# A nanobody against the helical surface of ZapA

The binder in this study covers a helical surface of the bacterial cell division protein ZapA, where a stretch of leucine, methionine and phenylalanine side chains lies between polar residues and an acidic patch. Everything said here about binding, structures and outcomes alike, comes from computed predictions rather than measurements.

The target sequence: MMSNVTLKIGGRQYAVACADGEEEHISELGQLIDDKIASMGPAGAQNESRALLFAALLMADELHEARNNRAKAAATAPPSSGPSLAELAPALEQIAQRIENLATRVENT

The starting nanobody: QVQLQESGGGLVQPGGSLRLSCAASGSDRPFALMGWYRQPPGKQREWVATITKYGDEFYADSVKGRFAISRDNAKNTVYLQMNDLKPEDTAVYYCNAMSFSSDSWGQGTQVTVSS

The two are predicted to dock like this:
């Protein structure tokens, strides 16, 4: 069964369908996003699409750093190295392209 | 401790140009986002431009086509080239650097556009 949760992010409300029992978790994720947008200061939060994009970029960068740190920890073990920067570069380029496409569609007025 | 130091502000005539710089110290890695905000006299601080560590640039409508943001990740420095300046651009300009876990601001540099 599905439930609806209302998220308040950047001063706007979003209705999100979720599985029953996931309401609190989805609300916590929404609060994390809203907190990050608030941290960018008043001027940065006035355009909804830009605020969401910048919050997503901060979160994606943190995820990328966390993956690199896990790979570094594995590399301190015997010689089975984690992936090189060359192996990661295509994924990073795809992420950057998707973000750039989103930014183009946001076009400030 | 992350510290941001702006430079390049000053007094300029309408139509003129200025280049702002902001160097960040105290971080081993490039910030995910660096950018510029401004506070005009008697108004709230407003966003001007942001650049990602991958080079993607974003601008407020009021400055698009006149201002250019850039960064040098090796020097952990962000720049704002301001062309065709107007009296409405008069403000204190603040540098900002963000990662997921940190949000740092400079002290501000005054830009005054007056005839």
């Amino acid at each position: 069964m599905m439930s609806n949760v209302t998220l308040k992010i950047g001063g706007r409300q979003y209705a999100v369908a979720c599985a029953d029992g996931e309401e609190e978790h989805i609300s916590e994720l929404g609060q994390l996003i809203d907190d990050k947008i608030a941290s960018m200061g008043p001027a940065g939060a006035q355009n909804e699409s830009r605020a969401l994009l910048f919050a997503a970029l901060l979160m994606a960068d943190e995820l990328h750093e966390a993956r690199n740190n896990r790979a570094k920890a594995a590399a301190t073990a015997p010689p089975s190295s984690g992936p090189s920067l060359a192996e990661l570069a295509p994924a990073l380029e795809q992420i950057a392209q998707r973000i750039e496409n989103l930014a183009t569609r946001v076009e400030n007025t | 401790q992350v510290q941001l130091q702006e430079s390049g502000g000053g007094l300029v005539q309408p139509g003129g140009s200025l280049r702002l710089s902001c160097a960040a110290s105290g971080s081993d890695r490039p910030f995910a986002l660096m950018g510029w905000y401004r506070q005009p006299p008697g108004k709230q601080r407003e966003w001007v431009a942001t650049i990602t560590k991958y080079g993607d640039e974003f601008y407020a409508d009021s400055v698009k086509g006149r201002f250019a943001i850039s960064r040098d990740n090796a020097k952990n420095t962000v720049y704002l080239q301001m062309n065709d300046l107007k009296p409405e651009d008069t403000a204190v300009y603040y540098c900002n650097a963000m990662s997921f876990s940190s949000d740092s601001w400079g002290q501000g540099t005054q830009v005054t556009v007056s005839s």

Residues are numbered sequentially along each chain, not by an antibody scheme. At the start, binder L33, W47, T50, F58 and M98 meet the target's nonpolar stretch, R29 and K53 pair with its acidic patch, and F100 lies against target K36, M59 and E62. Every swap is in the binder, and each candidate is compared with the parent sequence, the best design up to that point.

## 1. K53->R, M98->L, D103->G

Together, K53->R in CDR2 and M98->L and D103->G in CDR3 are predicted to stabilize the complex. Arginine keeps the lysine's salt bridge to target D61 but rests against E65 instead of pairing with it. Leucine covers target M40 and L58 as methionine did, and position 103 only grazes target S39 before and after. The contacts change little, and no single swap can take the credit. This candidate becomes the parent sequence.

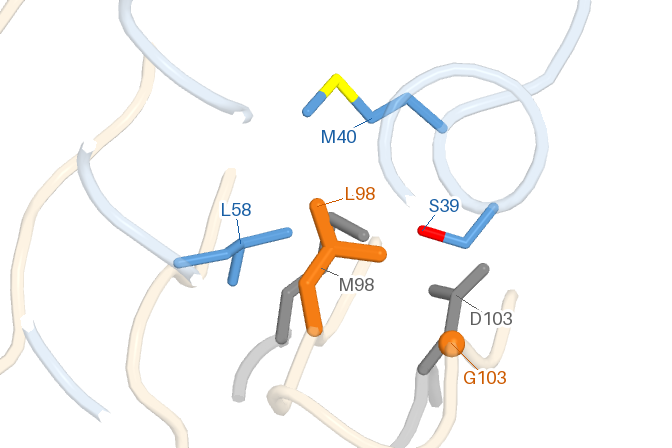
M98->L and D103->G near target S39, M40 and L58, with old side chains in gray, new ones in orange and target residues in blue. Here and below, any dashes link polar atoms that lie close in one sampled model; the text follows the consensus of the predictions, so the two can differ.

## 2. R29->E

The CDR1 swap R29->E ranks about level with the parent sequence. The arginine, which in this parent pairs with target E62, gives way to a glutamate with no lasting contact. Meanwhile binder R53 gains a salt bridge to target E65, which may offset the loss. The swap is not kept.

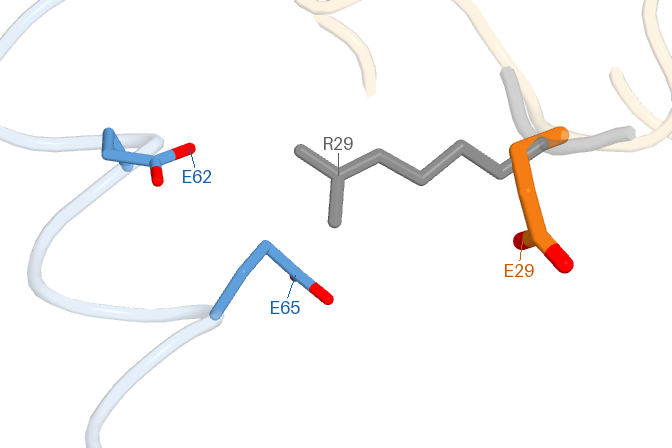
R29->E beside target E62 and E65.

## 3. D56->T

D56->T, in CDR2, is predicted to strengthen binding. Neither residue touches the target consistently, so contacts do not explain the gain. Removing a negative charge near an acidic target may help, or threonine may suit the loop's shape. The swap joins the parent sequence.

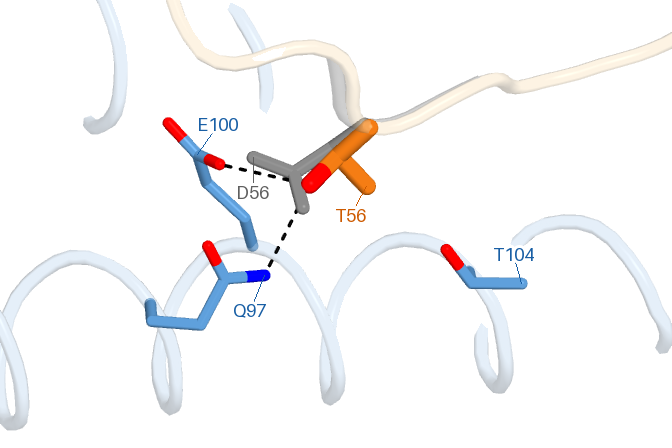
D56->T with target Q97, E100 and T104, the old binder superposed on the new pose.

## 4. L98->Q

With L98->Q in CDR3, predicted binding is essentially unchanged. Glutamine still lies against target M40 and L58, and its amide adds hydrogen bonds to the side chain and backbone of target S39. These bonds may only repay the cost of taking a polar group out of water. The parent sequence retains leucine.

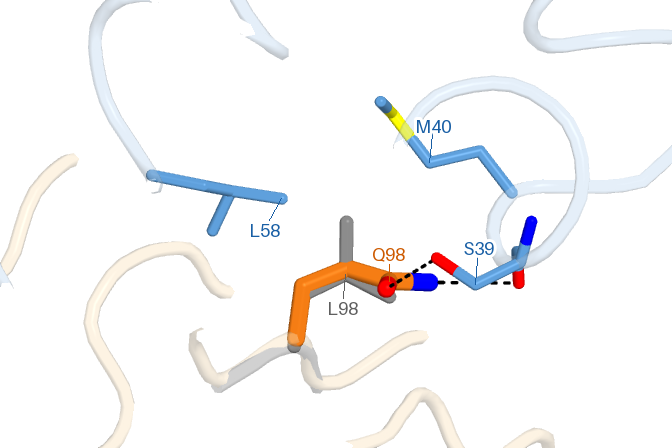
L98->Q among target S39, M40 and L58.

## 5. T52->V, Y59->F, F100->N

Combining T52->V and Y59->F in CDR2 with F100->N in CDR3 is predicted to destabilize the complex greatly. Valine gains a glancing contact with target L57, while position 59 loses one with target E107. Asparagine preserves the backbone hydrogen bond to target K36 and the contact with E62, but loses the ring's packing against K36 and M59. That lost nonpolar surface is a plausible cause, though it is not tested alone. None of the swaps is kept.

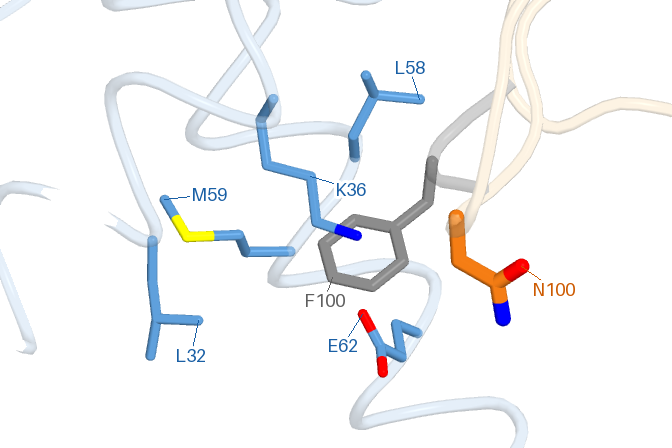
F100->N with target L32, K36, L58, M59 and E62.

## 6. L33->P, F58->D, Y59->L

The candidate carrying L33->P in CDR1 and F58->D and Y59->L in CDR2 ranks far worse, and no reliable binding arrangement emerges. In the parent sequence, L33 lies on target F54 and L58, F58 covers target L53, F54, L57 and A103, and Y59 merely brushes target E107. Aspartate would put a charge against a hydrophobic patch, and proline could distort the backbone at position 33. Either might account for the result, and the parent sequence stands.

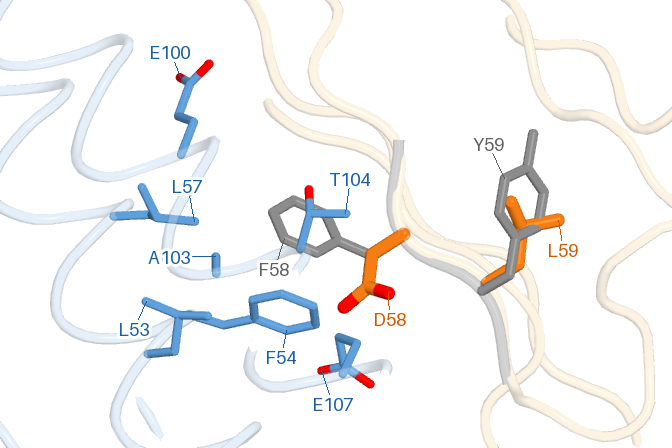
F58->D and Y59->L superposed on the earlier design's pose, with target L53, F54, L57, E100, A103, T104 and E107.

## 7. R29->E, L98->Q, S102->G

R29->E in CDR1, joined by L98->Q and S102->G in CDR3, is predicted to strengthen binding. Position 29 gives up a faint contact with target E65. Glutamine again hydrogen bonds to target S39 while covering M40 and L58, and position 102 has no regular partner as either serine or glycine.

The first two swaps were each neutral alone, so the gain may come from glycine letting CDR3 settle differently, or from the combination. All three pass into the parent sequence.

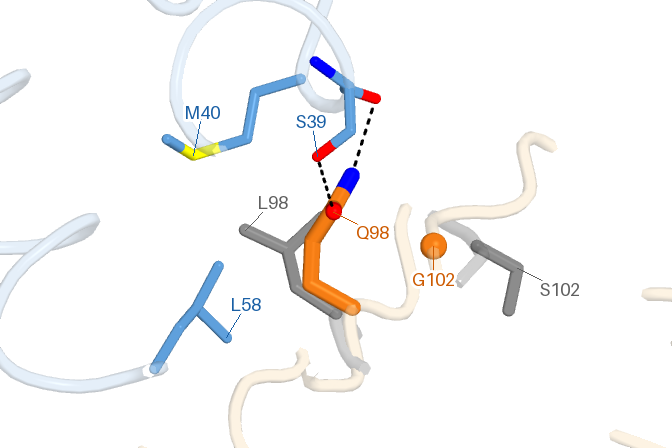
L98->Q and S102->G with target S39, M40 and L58.

## 8. R53->K

Restoring lysine in CDR2 with R53->K leaves the ranking about where it was. Both residues form salt bridges with target D61 and E65, although lysine lacks arginine's packing against E65. The neighboring binder Y54 also loses its packing on target H64 and its hydrogen bond to E65. The acidic patch appears to accept either positive side chain. Arginine stays.

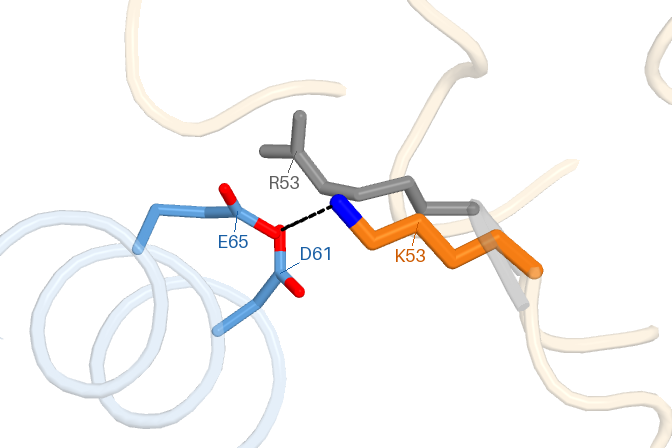
R53->K facing target D61 and E65.

## 9. R53->G, F58->W, F100->V

R53->G and F58->W in CDR2, with F100->V in CDR3, are predicted to weaken binding severely, leaving the nanobody without a dependable pose. Glycine cannot make the salt bridges to target D61 and E65. Tryptophan may be too bulky for the site on target L53, F54 and L57, and valine too short to span target K36, M59 and E62. Their effects cannot be separated, and all are discarded.

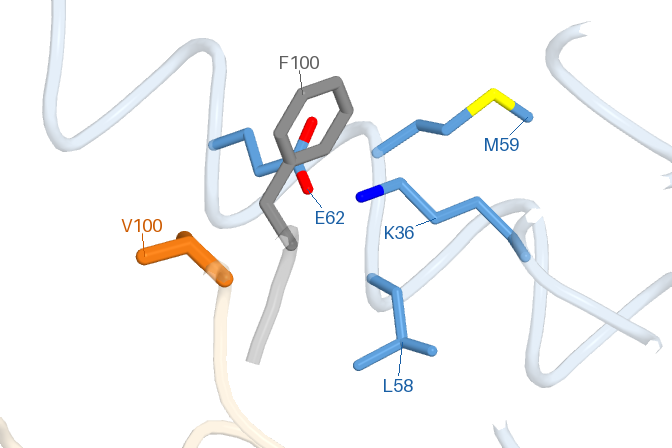
F100->V with target K36, L58, M59 and E62.

## 10. L33->G

On its own, the CDR1 swap L33->G is predicted to destabilize the complex sharply, and the model finds no convincing placement for the binder. Leucine sits against target F54, L57 and L58, in the middle of the nonpolar stretch. Glycine presumably leaves a cavity there and loosens the backbone. Here the loss belongs to one position, and leucine is retained.

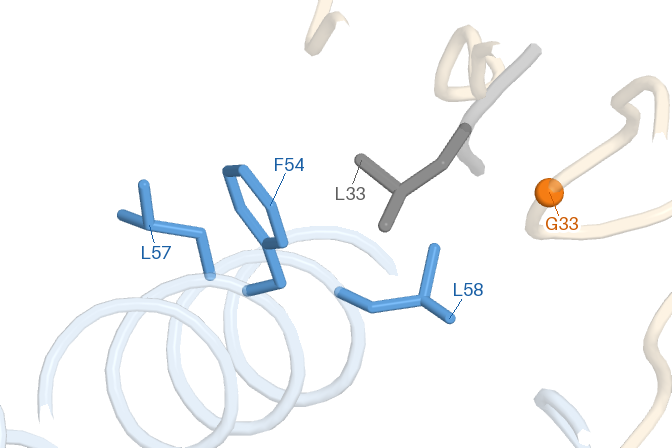
L33->G over target F54, L57 and L58.

## 11. Y54->N, F58->L, S99->F

With Y54->N and F58->L in CDR2 and S99->F in CDR3, the design ranks far worse and its pose becomes uncertain. In the parent sequence, Y54 lies against target H64 and hydrogen bonds to H64 and E65, a reach that asparagine probably cannot match. Leucine offers less surface than phenylalanine to target L53, F54 and L57. At position 99, where serine just skims target L58, a ring may not fit. Any of these could contribute, and none is carried forward.

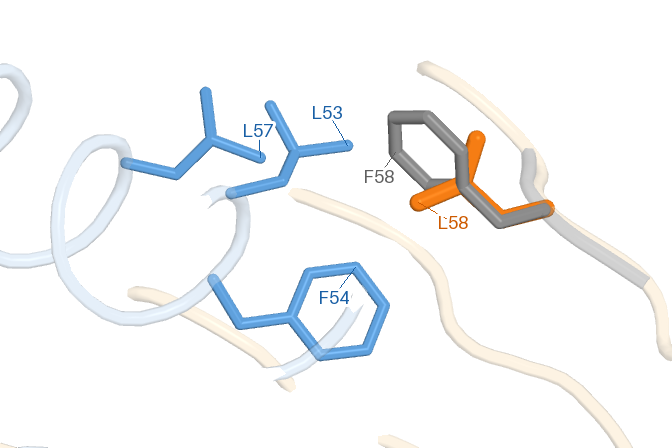
F58->L superposed on the earlier design's pose, with target L53, F54 and L57.

## 12. A32->V, F58->Y, S99->G

A large weakening of binding is predicted for A32->V in CDR1, F58->Y in CDR2 and S99->G in CDR3. Valine adds target L58 to alanine's contact with D61. Tyrosine holds target L53 and F54 but loses L57, and glycine gives up serine's light touch on target L58. Binder Y54 also comes away from target H64, and binder R53 no longer packs against target E65.

The extra bulk at position 32 or the hydroxyl at 58 may shift CDR2, or glycine may loosen CDR3. The parent sequence is unchanged.

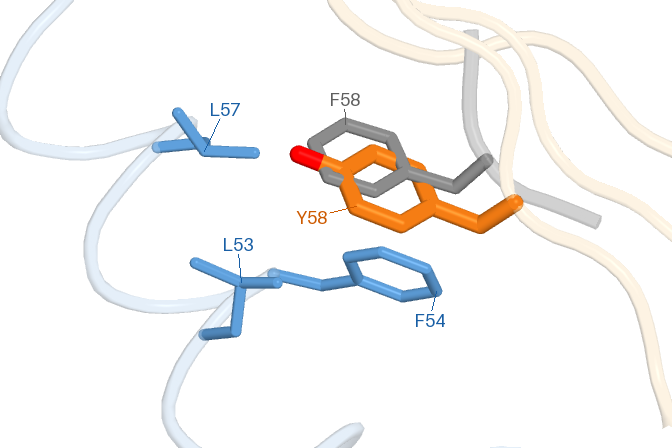
F58->Y against target L53, F54 and L57.

## 13. A32->N, L33->W, Q98->Y

A32->N and L33->W in CDR1, together with Q98->Y in CDR3, rank much worse, with no trustworthy model of the complex. Each enlarges a residue already in contact: A32 with target D61, L33 with target F54, L57 and L58, and Q98 with target S39, M40 and L58. Crowding is a reasonable inference, since both new rings would compete for space around target L58. The candidate is set aside.

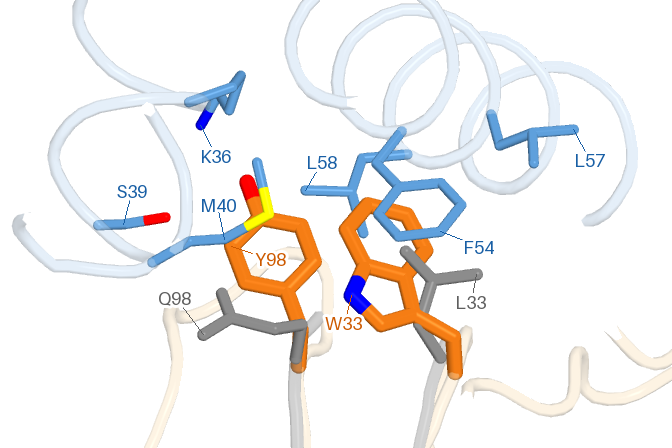
Q98->Y and L33->W superposed on the earlier design's pose, with target K36, S39, M40, F54, L57 and L58.

## 14. Q98->P

The single CDR3 swap Q98->P is predicted to destabilize the complex strongly, and no well-defined pose remains. Proline cannot supply glutamine's hydrogen bonds to target S39, but leucine does well without them. More likely, its ring fails to reach target M40 and L58, or disturbs the backbone at the base of the loop. Glutamine remains.

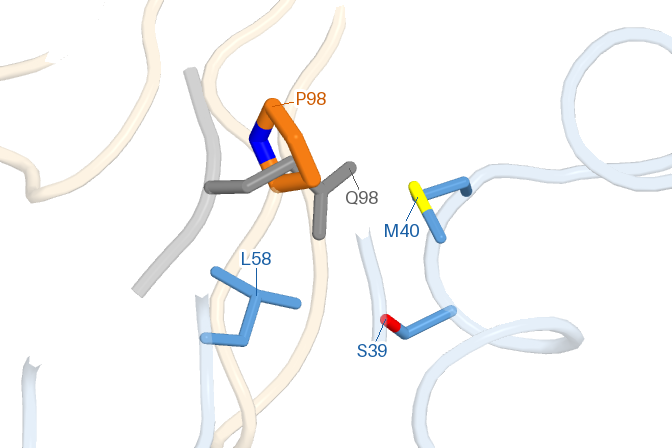
Q98->P superposed on the earlier design's pose, with target S39, M40 and L58.

## 15. S99->N

S99->N, also in CDR3, makes no clear difference to predicted binding. Asparagine grazes target L58 just as serine does, and binder F100 picks up a contact with target L32. This marginal position seems to tolerate another small polar residue. The parent sequence keeps serine.

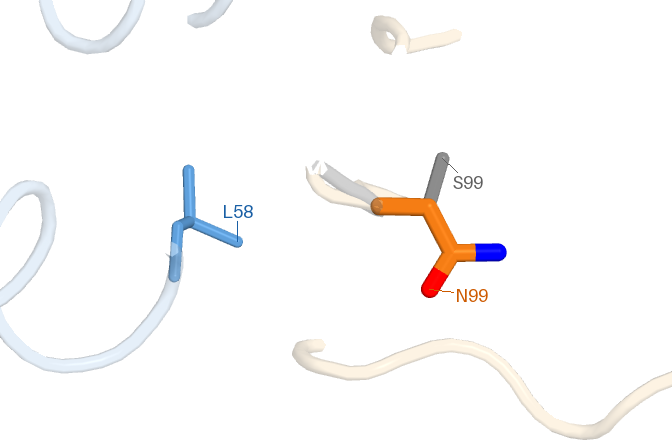
S99->N next to target L58.

## 16. R53->K, Q98->L, G103->S

R53->K in CDR2, with Q98->L and G103->S in CDR3, ranks far worse. Lysine keeps the salt bridges to target D61 and E65. Leucine drops the hydrogen bonds to target S39 and lies against M40, A43 and L58. Where glycine only brushed target S39, serine hydrogen bonds to the backbone of S39 and M40 and presses on M40. Elsewhere, binder W105 gains target P42 and A43, binder R45 loses target A43, and binder F58 loses target F54.

The exchanges at 53 and 98 were each neutral in earlier comparisons, so suspicion falls on serine 103 or on the combination. The new contacts may come at the price of a poorer fit on the hydrophobic patch. The swaps are not kept.

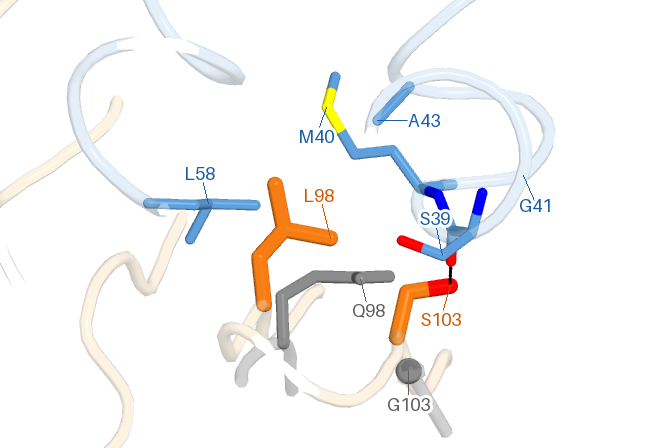
Q98->L and G103->S with target S39, M40, G41, A43 and L58.

## The resulting design

The best design is candidate 7: QVQLQESGGGLVQPGGSLRLSCAASGSDEPFALMGWYRQPPGKQREWVATITRYGTEFYADSVKGRFAISRDNAKNTVYLQMNDLKPEDTAVYYCNAQSFSGGSWGQGTQVTVSS

It differs from the start by R29->E, K53->R, D56->T, M98->Q, S102->G and D103->G. It ranks far better than the starting nanobody, and its predicted interface is moderately confident.

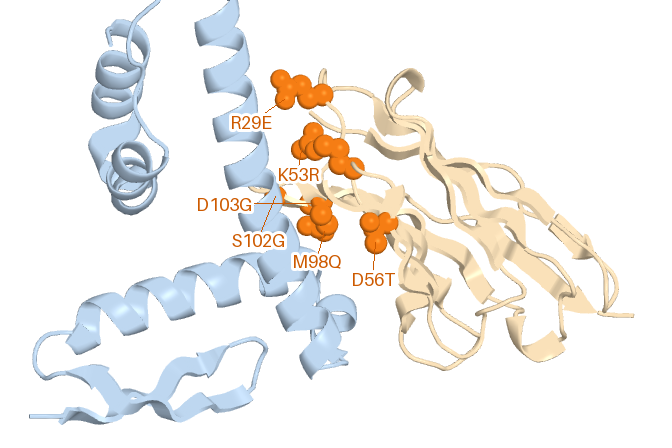
The whole final complex, with the target in pale blue, the binder in pale orange and side chains that differ from the start as orange spheres.

## What this surface asks of a binder

The predictions favor a closely fitted hydrophobic center. Binder L33 covers target F54, L57 and L58, while binder F58 covers target L53, F54 and L57, with binder W47 and T50 also meeting target F54. Binder F100 supplies a ring against target K36, M59 and E62. The evidence is direct for L33 and weaker for F58 and F100, which were changed only alongside other residues.

At the acidic patch, the models favor arginine or lysine at binder position 53 for target D61 and E65, and retain binder Y54 against target H64 and A32 against target D61. Position 98 suits a medium-length side chain that reaches target M40 and L58, such as leucine or glutamine, the latter also bonding to target S39. Threonine is preferred to aspartate at 56, a small polar residue serves at 99, and glycines at 102 and 103 accompany the improved designs.

The predictions argue against glycine at 33 and proline at 98 and, less directly, against adding bulk or charge to the hydrophobic center. Extra hydrogen bonds do not by themselves raise a design's rank, so the fit on the nonpolar stretch is the first thing to preserve.